Side-chain replacements in a nanobody designed against a thioredoxin-like protein

The target is a bacterial thioredoxin-like fold domain-containing protein: MPRNPQFEGSVHAPEFPRDSVWLNTAKPISIRELEGKIVLLDFWTYCCINCLHVLPELKTLERKYREELVVLGVHSGKFTTEKETASIASAIDRYEIEHPVINDHDFQVWQSCGIRAWPSFTLNNPMGRIVGTHSGEGI

The starting nanobody, numbered sequentially along its chain, is: QVQLQESGGGLVQAGGSLRLSCAASGSVISNGYSGWYRQAPGKQRELVAVINFDRGYYADSVKGRFTISRDNAKNTVYLQMDSLRPEDTAVYYCNAYDSLFPNKKYWGQGTQVTVSS

Folding the sequences together gives this model.
């Protein structure tokens, strides 16, 4: 991990909502359990073309940094049909997403992370602190 | 080597019922996320249902007719299919995650369901 003050973070990432529905994972995931890893949250919705263009880059990063990086999809559905868990599961299968996905249908994760647009990303350092947020394609 | 095995498929008349089973050998499957999918000839694989703990979620085409469930004691996920229609004809696949290795996702080999009119 580079020595750069901006990577030390000042705000601990909030935990995911307790009753969240998780897809593509054996169990619900907590921020506390991910300490020691770099965590990238990908805020997406499956009708968003720009969000889909990011998926190959995420897959490359996941493979390259398998031991250091955890990618989690935060599906913050734009339209009512995109908020349904079965529809999200179908998109996960179609686009061969391998990382866990949380159904953020009520935008709780979106709001707690200060997200304003699709796609967006947040990055947590291994101490669980938020070190960056980025909106738009190109990570 | 963990393998999922689907069973319970077969030929059934329209309006009939079948119960598919997805059992794991070699490991205990997680009580988290598991799913049933289907692929008809010449079509793309599509989601049928997913279960997360005790809650099932369904594709619109099967709501009210199919029920996904789990029996942790038998290490098995089920799909109860009622009021079957010819368009339900497909190979049905299940997936599940390992309880001890949460990044490990397994797929079954599939079971054929054929619904005759």
């Amino acid at each position: 991990m580079p020595r750069n003050p901006q990577f030390e973070g000042s705000v601990h990432a909030p935990e995911f909502p307790r009753d969240s529905v998780w897809l593509n994972t054996a169990k619900p995931i907590s921020i506390r359990e991910l300490e020691g890893k770099i965590v990238l949250l990908d805020f997406w919705t499956y009708c968003c073309i720009n969000c889909l263009h990011v998926l190959p880059e995420l897959k490359t990063l996941e493979r390259k940094y398998r031991e250091e990086l955890v990618v989690l999809g935060v599906h913050s559905g734009k339209f009512t049909t995109e908020k349904e868990t079965a529809s999200i599961a179908s998109a996960i299968d179609r686009y061969e997403i391998e990382h866990p996905v949380i159904n953020d249908h009520d935008f709780q994760v979106w709001q707690s992370c200060g997200i304003r647009a699709w796609p967006s990303f947040t990055l947590n350092n291994p101490m669980g602190r938020i070190v960056g947020t980025h909106s738009g394609e190109g990570i | 080597q963990v393998q999922l095995q689907e069973s319970g498929g077969g030929l059934v008349q329209a309006g009939g019922s079948l119960r598919l089973s997805c059992a794991a050998s070699g490991s205990v499957i997680s009580n988290g996320y598991s799913g049933w999918y289907r692929q008809a000839p010449g079509k793309q694989r599509e989601l049928v249902a997913v279960i997360n703990f005790d809650r099932g979620y369904y594709a619109d085409s099967v709501k009210g007719r199919f029920t996904i469930s789990r029996d942790n004691a038998k290490n098995t996920v089920y799909l109860q299919m009622d009021s079957l229609r010819p368009e339900d004809t497909a190979v049905y696949y299940c997936n599940a995650y390992d309880s001890l290795f949460p990044n490990k996702k397994y797929w079954g080999q599939g079971t054929q369901v054929t619904v005759s009119s």

All structures and changes in binding described here are computational predictions, not measurements.

1. The variant p.Tyr57Trp + p.Tyr58Arg is much less likely to bind, by the model. In the starting binder's CDR2, Tyr57 rests against target Val21, Thr85 and Ala86, while Tyr58 only grazes Ala86. The variant has no reliable pose, so its contacts cannot explain the result, and the starting sequence remains the working design.

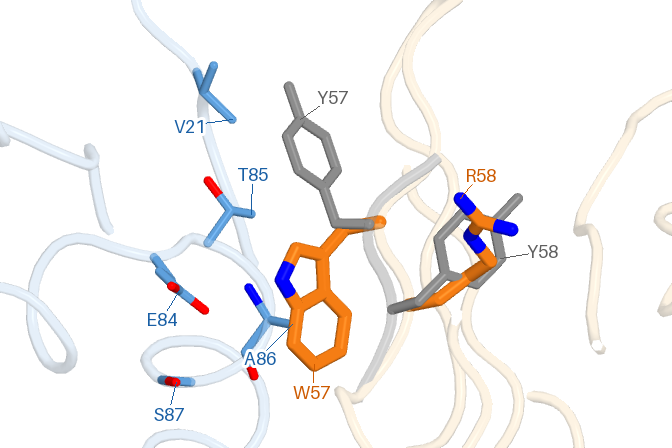
p.Tyr57Trp + p.Tyr58Arg laid onto the earlier pose by target Val21, Thr85 and Ala86, with old side chains gray, new ones orange and target residues blue. Only one of the repeated predictions is pictured each time, with dashes for its possible hydrogen bonds; the description keeps to bonds found in a majority of the models.

2. In CDR1, p.Ser30Ile is computed to be neutral and is not retained. Ser30 lies against target Ala26 and hydrogen-bonds to its backbone, whereas isoleucine makes no lasting contact. Binder Tyr97 also loses its bond to the target's Asn24 backbone, so these interactions appear dispensable.

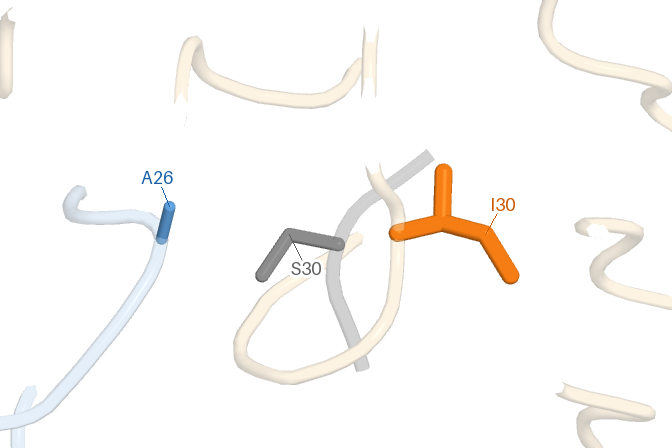
p.Ser30Ile beside target Ala26.

3. The CDR3 pair p.Ser99Asp + p.Asn103Thr is predicted to improve binding greatly and enters the working design. Neither original residue holds a steady contact, nor does Asp99, but Thr103 meets target Pro100. Binder Pro102 now forms backbone hydrogen bonds with target Thr25 and Ala26 and touches Lys27. A better-seated loop may outweigh the loss of Tyr57's contact with target Val21 and Tyr97's bond to the Asn24 backbone, though neither replacement can be credited alone.

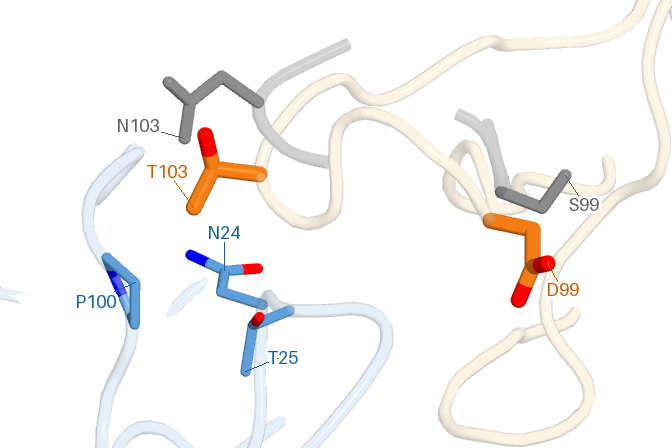
p.Ser99Asp + p.Asn103Thr with target Asn24, Thr25 and Pro100.

4. Combining p.Tyr33Phe + p.Val50Leu is expected to hurt considerably. Tyr33 in CDR1 covers target Leu23 and Asn24; without the hydroxyl, Phe33 lies against Val21, Trp22, Leu23 and Thr85. Leu50 in CDR2 keeps valine's contact with target Ala89. However, binder Asn52, Phe53 and Tyr57 lose their holds on target Trp22, Pro28 and Ala86, respectively, suggesting that CDR2 is displaced. The pair is discarded.

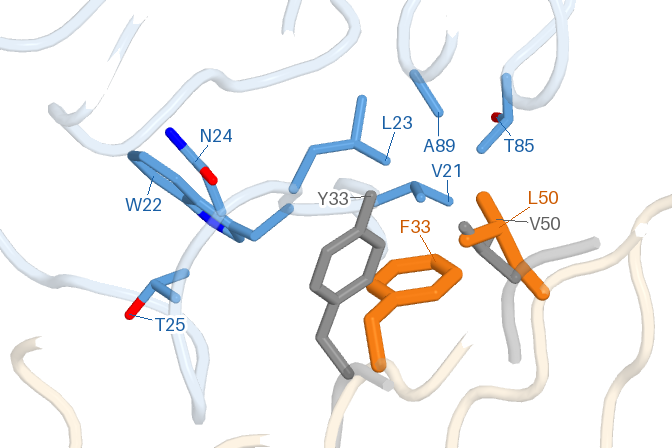
p.Tyr33Phe + p.Val50Leu with target Val21 through Thr25, Thr85 and Ala89.

5. On its own, p.Val50Met is computed to be unfavorable, and valine stays. Methionine leaves target Ala89 for Leu23 and Thr85. The binder framework gains hydrogen bonds to target Ser90 and Arg94, but Ser30 loses target Ala26 and Tyr33 loses Leu23. The longer side chain may shift how the binder sits.

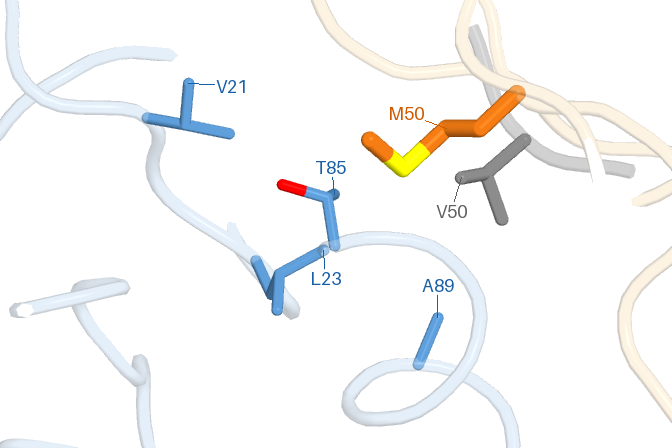
p.Val50Met among target Val21, Leu23, Thr85 and Ala89.

6. The CDR3 replacement p.Asp98Val is predicted to leave binding essentially unchanged and is set aside. Either residue merely brushes target Ala26. Binder Ser30 and Tyr97 let go of Ala26, perhaps offset by gains that include a backbone hydrogen bond between Tyr33 and target Thr25.

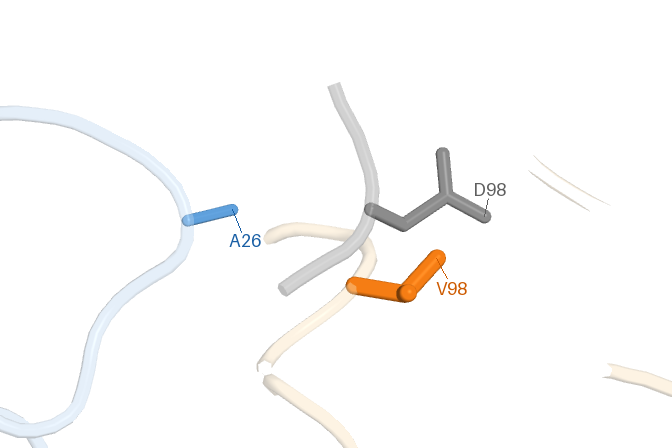
p.Asp98Val near target Ala26.

7. With p.Tyr97Phe, the nanobody is more likely to bind, by the model, and the replacement is kept. This CDR3 ring still lies along target Asn24, Thr25 and Ala26. Removing the hydroxyl ends its hydrogen bond to Asn24, but binder Lys105 forms one instead. The ring's packing thus seems to matter more than its polar tip.

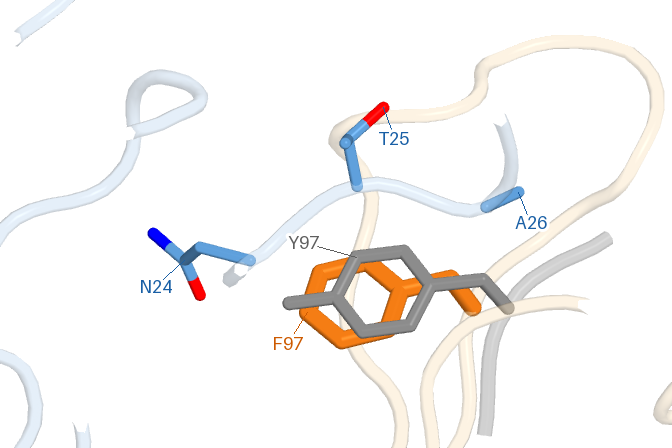
p.Tyr97Phe against target Asn24, Thr25 and Ala26.

8. The variant p.Phe97Trp + p.Lys105Asn is predicted to impair binding severely and is dropped. It enlarges the ring lying on target Asn24 through Ala26 and shortens the side chain bonded to Asn24. Crowding or lost reach could be responsible, but no dependable pose emerges to distinguish them.

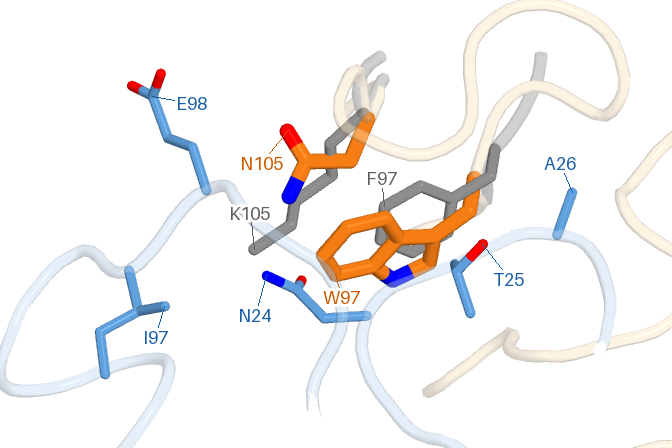
p.Phe97Trp + p.Lys105Asn laid onto the earlier pose near target Asn24, Thr25 and Ala26.

9. Together, p.Tyr33Thr + p.Phe97Leu are computed to be strongly unfavorable and are not adopted. Thr33 keeps target Leu23 but loses Asn24, and Leu97 keeps Asn24 and Thr25 but loses Ala26. Although binder Gly32 gains a backbone bond to Ala26, Pro102 loses its own, and Thr103 leaves target Pro100. The smaller side chains probably cover this target loop less well than the rings.

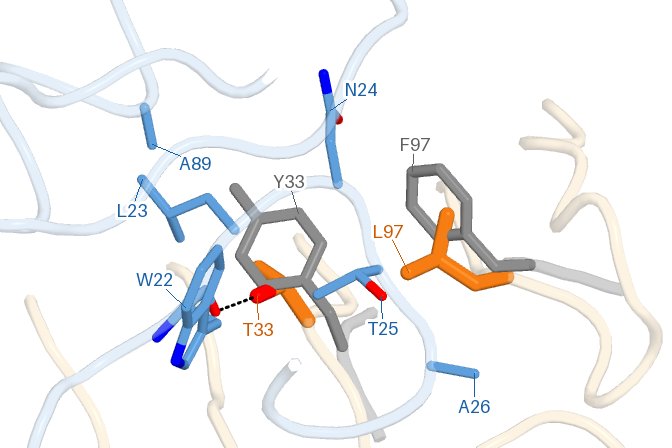
p.Tyr33Thr + p.Phe97Leu with target Leu23 through Ala26.

10. The CDR2 pair p.Phe53Leu + p.Tyr57Ile is expected to hurt substantially and is rejected. Aliphatic side chains replace the rings that meet target Pro28 (Phe53) and Thr85 and Ala86 (Tyr57). The model finds no trustworthy pose, leaving the cause unresolved.

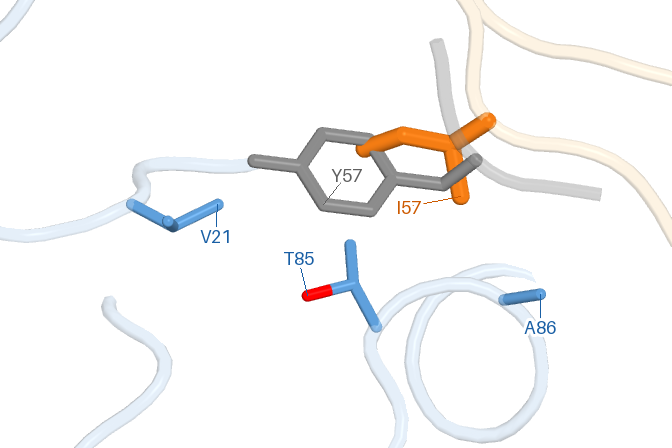
p.Tyr57Ile by target Val21, Thr85 and Ala86.

11. Introducing p.Val50Leu + p.Tyr57Ser makes the nanobody far less likely to bind, by the model, so neither is kept. Leu50 gives up target Ala89 and only skims Leu23 and Thr85, while Ser57 loses Ala86 and scarcely reaches Thr85. Binder Tyr33 moves from target Asn24 to Trp22, and Asn52 and Phe53 lose their contacts. As in variant 4, CDR2 seems unseated.

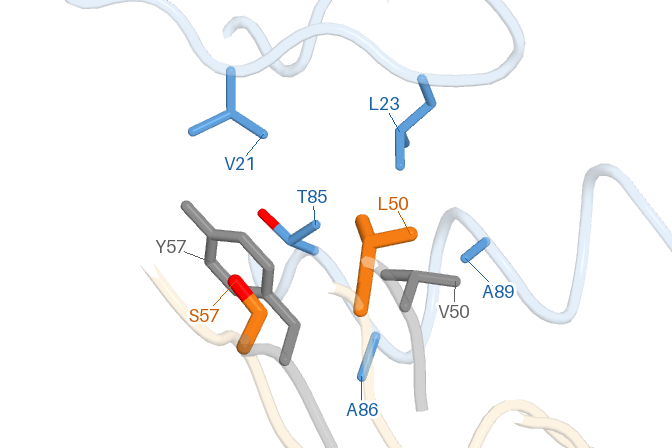
p.Val50Leu + p.Tyr57Ser with target Leu23, Thr85, Ala86 and Ala89.

12. For p.Tyr57Trp + p.Pro102Arg, the predicted impairment of binding is large, and the working design stands. Tyr57 contacts target Thr85 and Ala86, and Pro102 bonds through its backbone to Ala26. Losing proline's rigidity could loosen CDR3, but this variant has no credible pose, and it shares Trp57 with variant 1, which also lacks one.

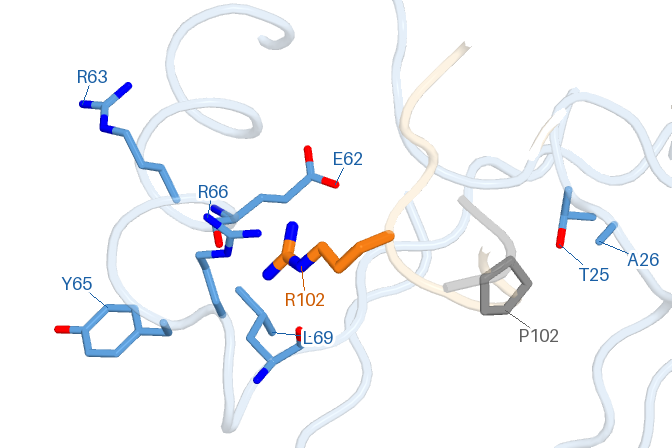
p.Pro102Arg laid onto the earlier pose with target Thr25, Ala26, Arg63 and Arg66.

13. In CDR2, p.Asn52Tyr is expected to help and joins the working design. Asparagine offers only a hydrogen bond to the target's Trp22 backbone. Tyrosine bonds to the Ser20 backbone instead and lies against Val21 and Trp22. Adding nonpolar contact while retaining a polar anchor plausibly explains the gain, although binder Pro102 no longer packs against target Ala26.

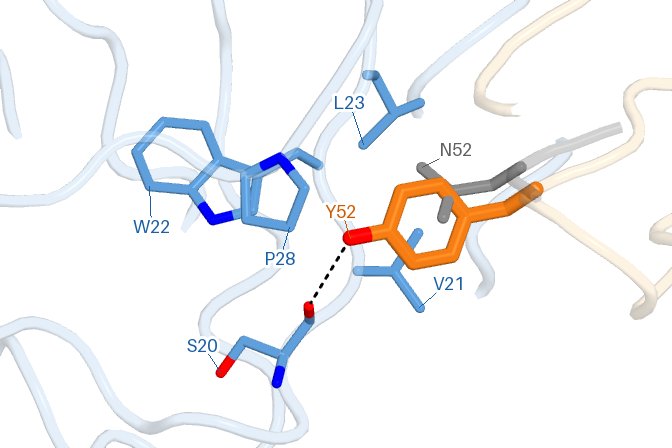
p.Asn52Tyr with target Ser20, Val21 and Trp22.

14. The single replacement p.Tyr57Leu is computed to be highly unfavorable and is discarded. Leucine keeps target Thr85 but not Ala86. Binder Tyr33 loses target Asn24, and a salt bridge present in the working design, between framework Lys63 and target Glu84, breaks. New hydrogen bonds elsewhere do not compensate, suggesting that hydrophobicity cannot substitute for tyrosine's shape.

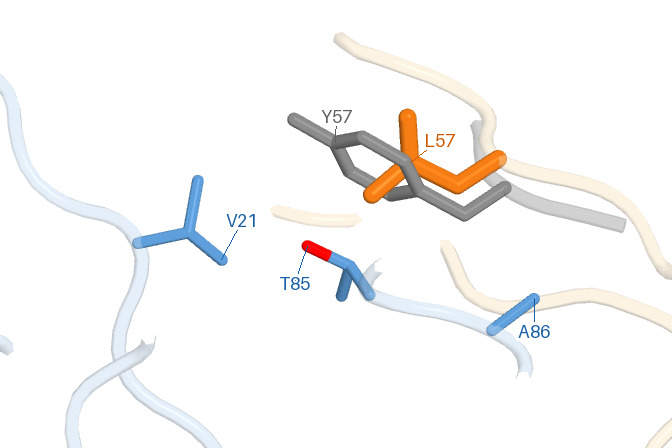
p.Tyr57Leu beside target Val21, Thr85 and Ala86.

15. Taken alone, p.Tyr58Arg is expected neither to help nor to hurt, and is not carried forward. Arginine, like tyrosine, only grazes target Ala26's distant counterpart on the helix, Ala86. Binder Ile29 takes over from Ser30 at target Ala26, and Arg55 bonds to the target's Asp19 backbone. This tolerance points to Trp57 as the likelier problem in variant 1, although the backgrounds differ.

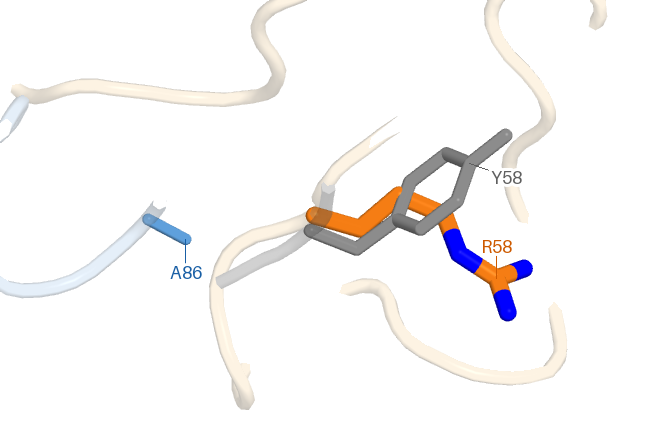
p.Tyr58Arg near target Ala86.

16. The replacement p.Tyr57Arg is predicted to impair binding sharply, and tyrosine stays. Like leucine, arginine touches target Thr85 but loses Ala86, and binder Lys63 again parts from target Glu84. The same losses with such different side chains suggest that the tyrosine ring helps position the binder on this helix.

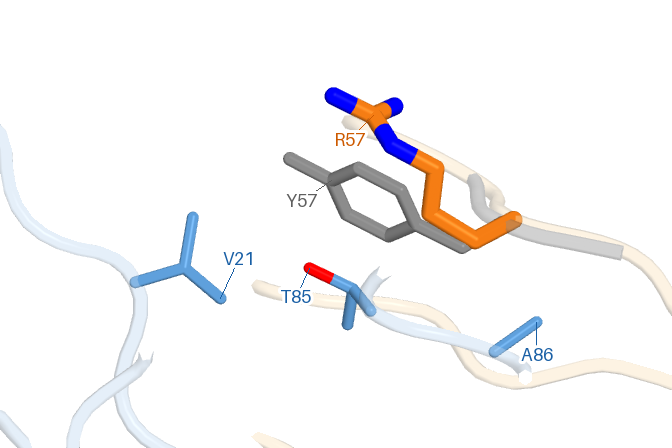
p.Tyr57Arg beside target Val21, Thr85 and Ala86.

The best design carries p.Asn52Tyr + p.Tyr97Phe + p.Ser99Asp + p.Asn103Thr. It has a confidently modelled interface and is predicted to bind much better than the starting nanobody: QVQLQESGGGLVQAGGSLRLSCAASGSVISNGYSGWYRQAPGKQRELVAVIYFDRGYYADSVKGRFTISRDNAKNTVYLQMDSLRPEDTAVYYCNAFDDLFPTKKYWGQGTQVTVSS

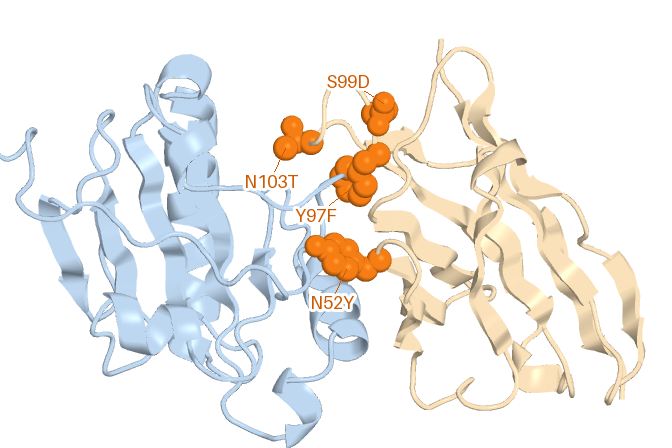
The final complex, with the target pale blue, the binder pale orange and the replaced side chains as orange spheres.

Along the target's Ser20 to Pro28 loop, the predictions favor aromatic binder residues: Tyr52 for packing and a backbone hydrogen bond, Phe97 without a hydroxyl, and the original Tyr33 and Phe53, which are altered only in pairs. They also favor a CDR3 bearing Asp99 and Thr103 together, with the Pro102 backbone bonded to target Thr25 and Ala26, and Lys105 reaching Asn24.

On the helical side, they favor binder Tyr57 against target Thr85 and Ala86, and compact valine at position 50. The framework adds packing through Tyr37 and Leu47, and salt bridges from Arg45 to target Asp93 and Lys63 to Glu84, although none of these positions is varied. Binder positions 30, 58 and 98 tolerate the replacements tried without predicted benefit. The predictions argue against replacing Tyr57, lengthening residue 50, or removing the rings at 33 and 97 together.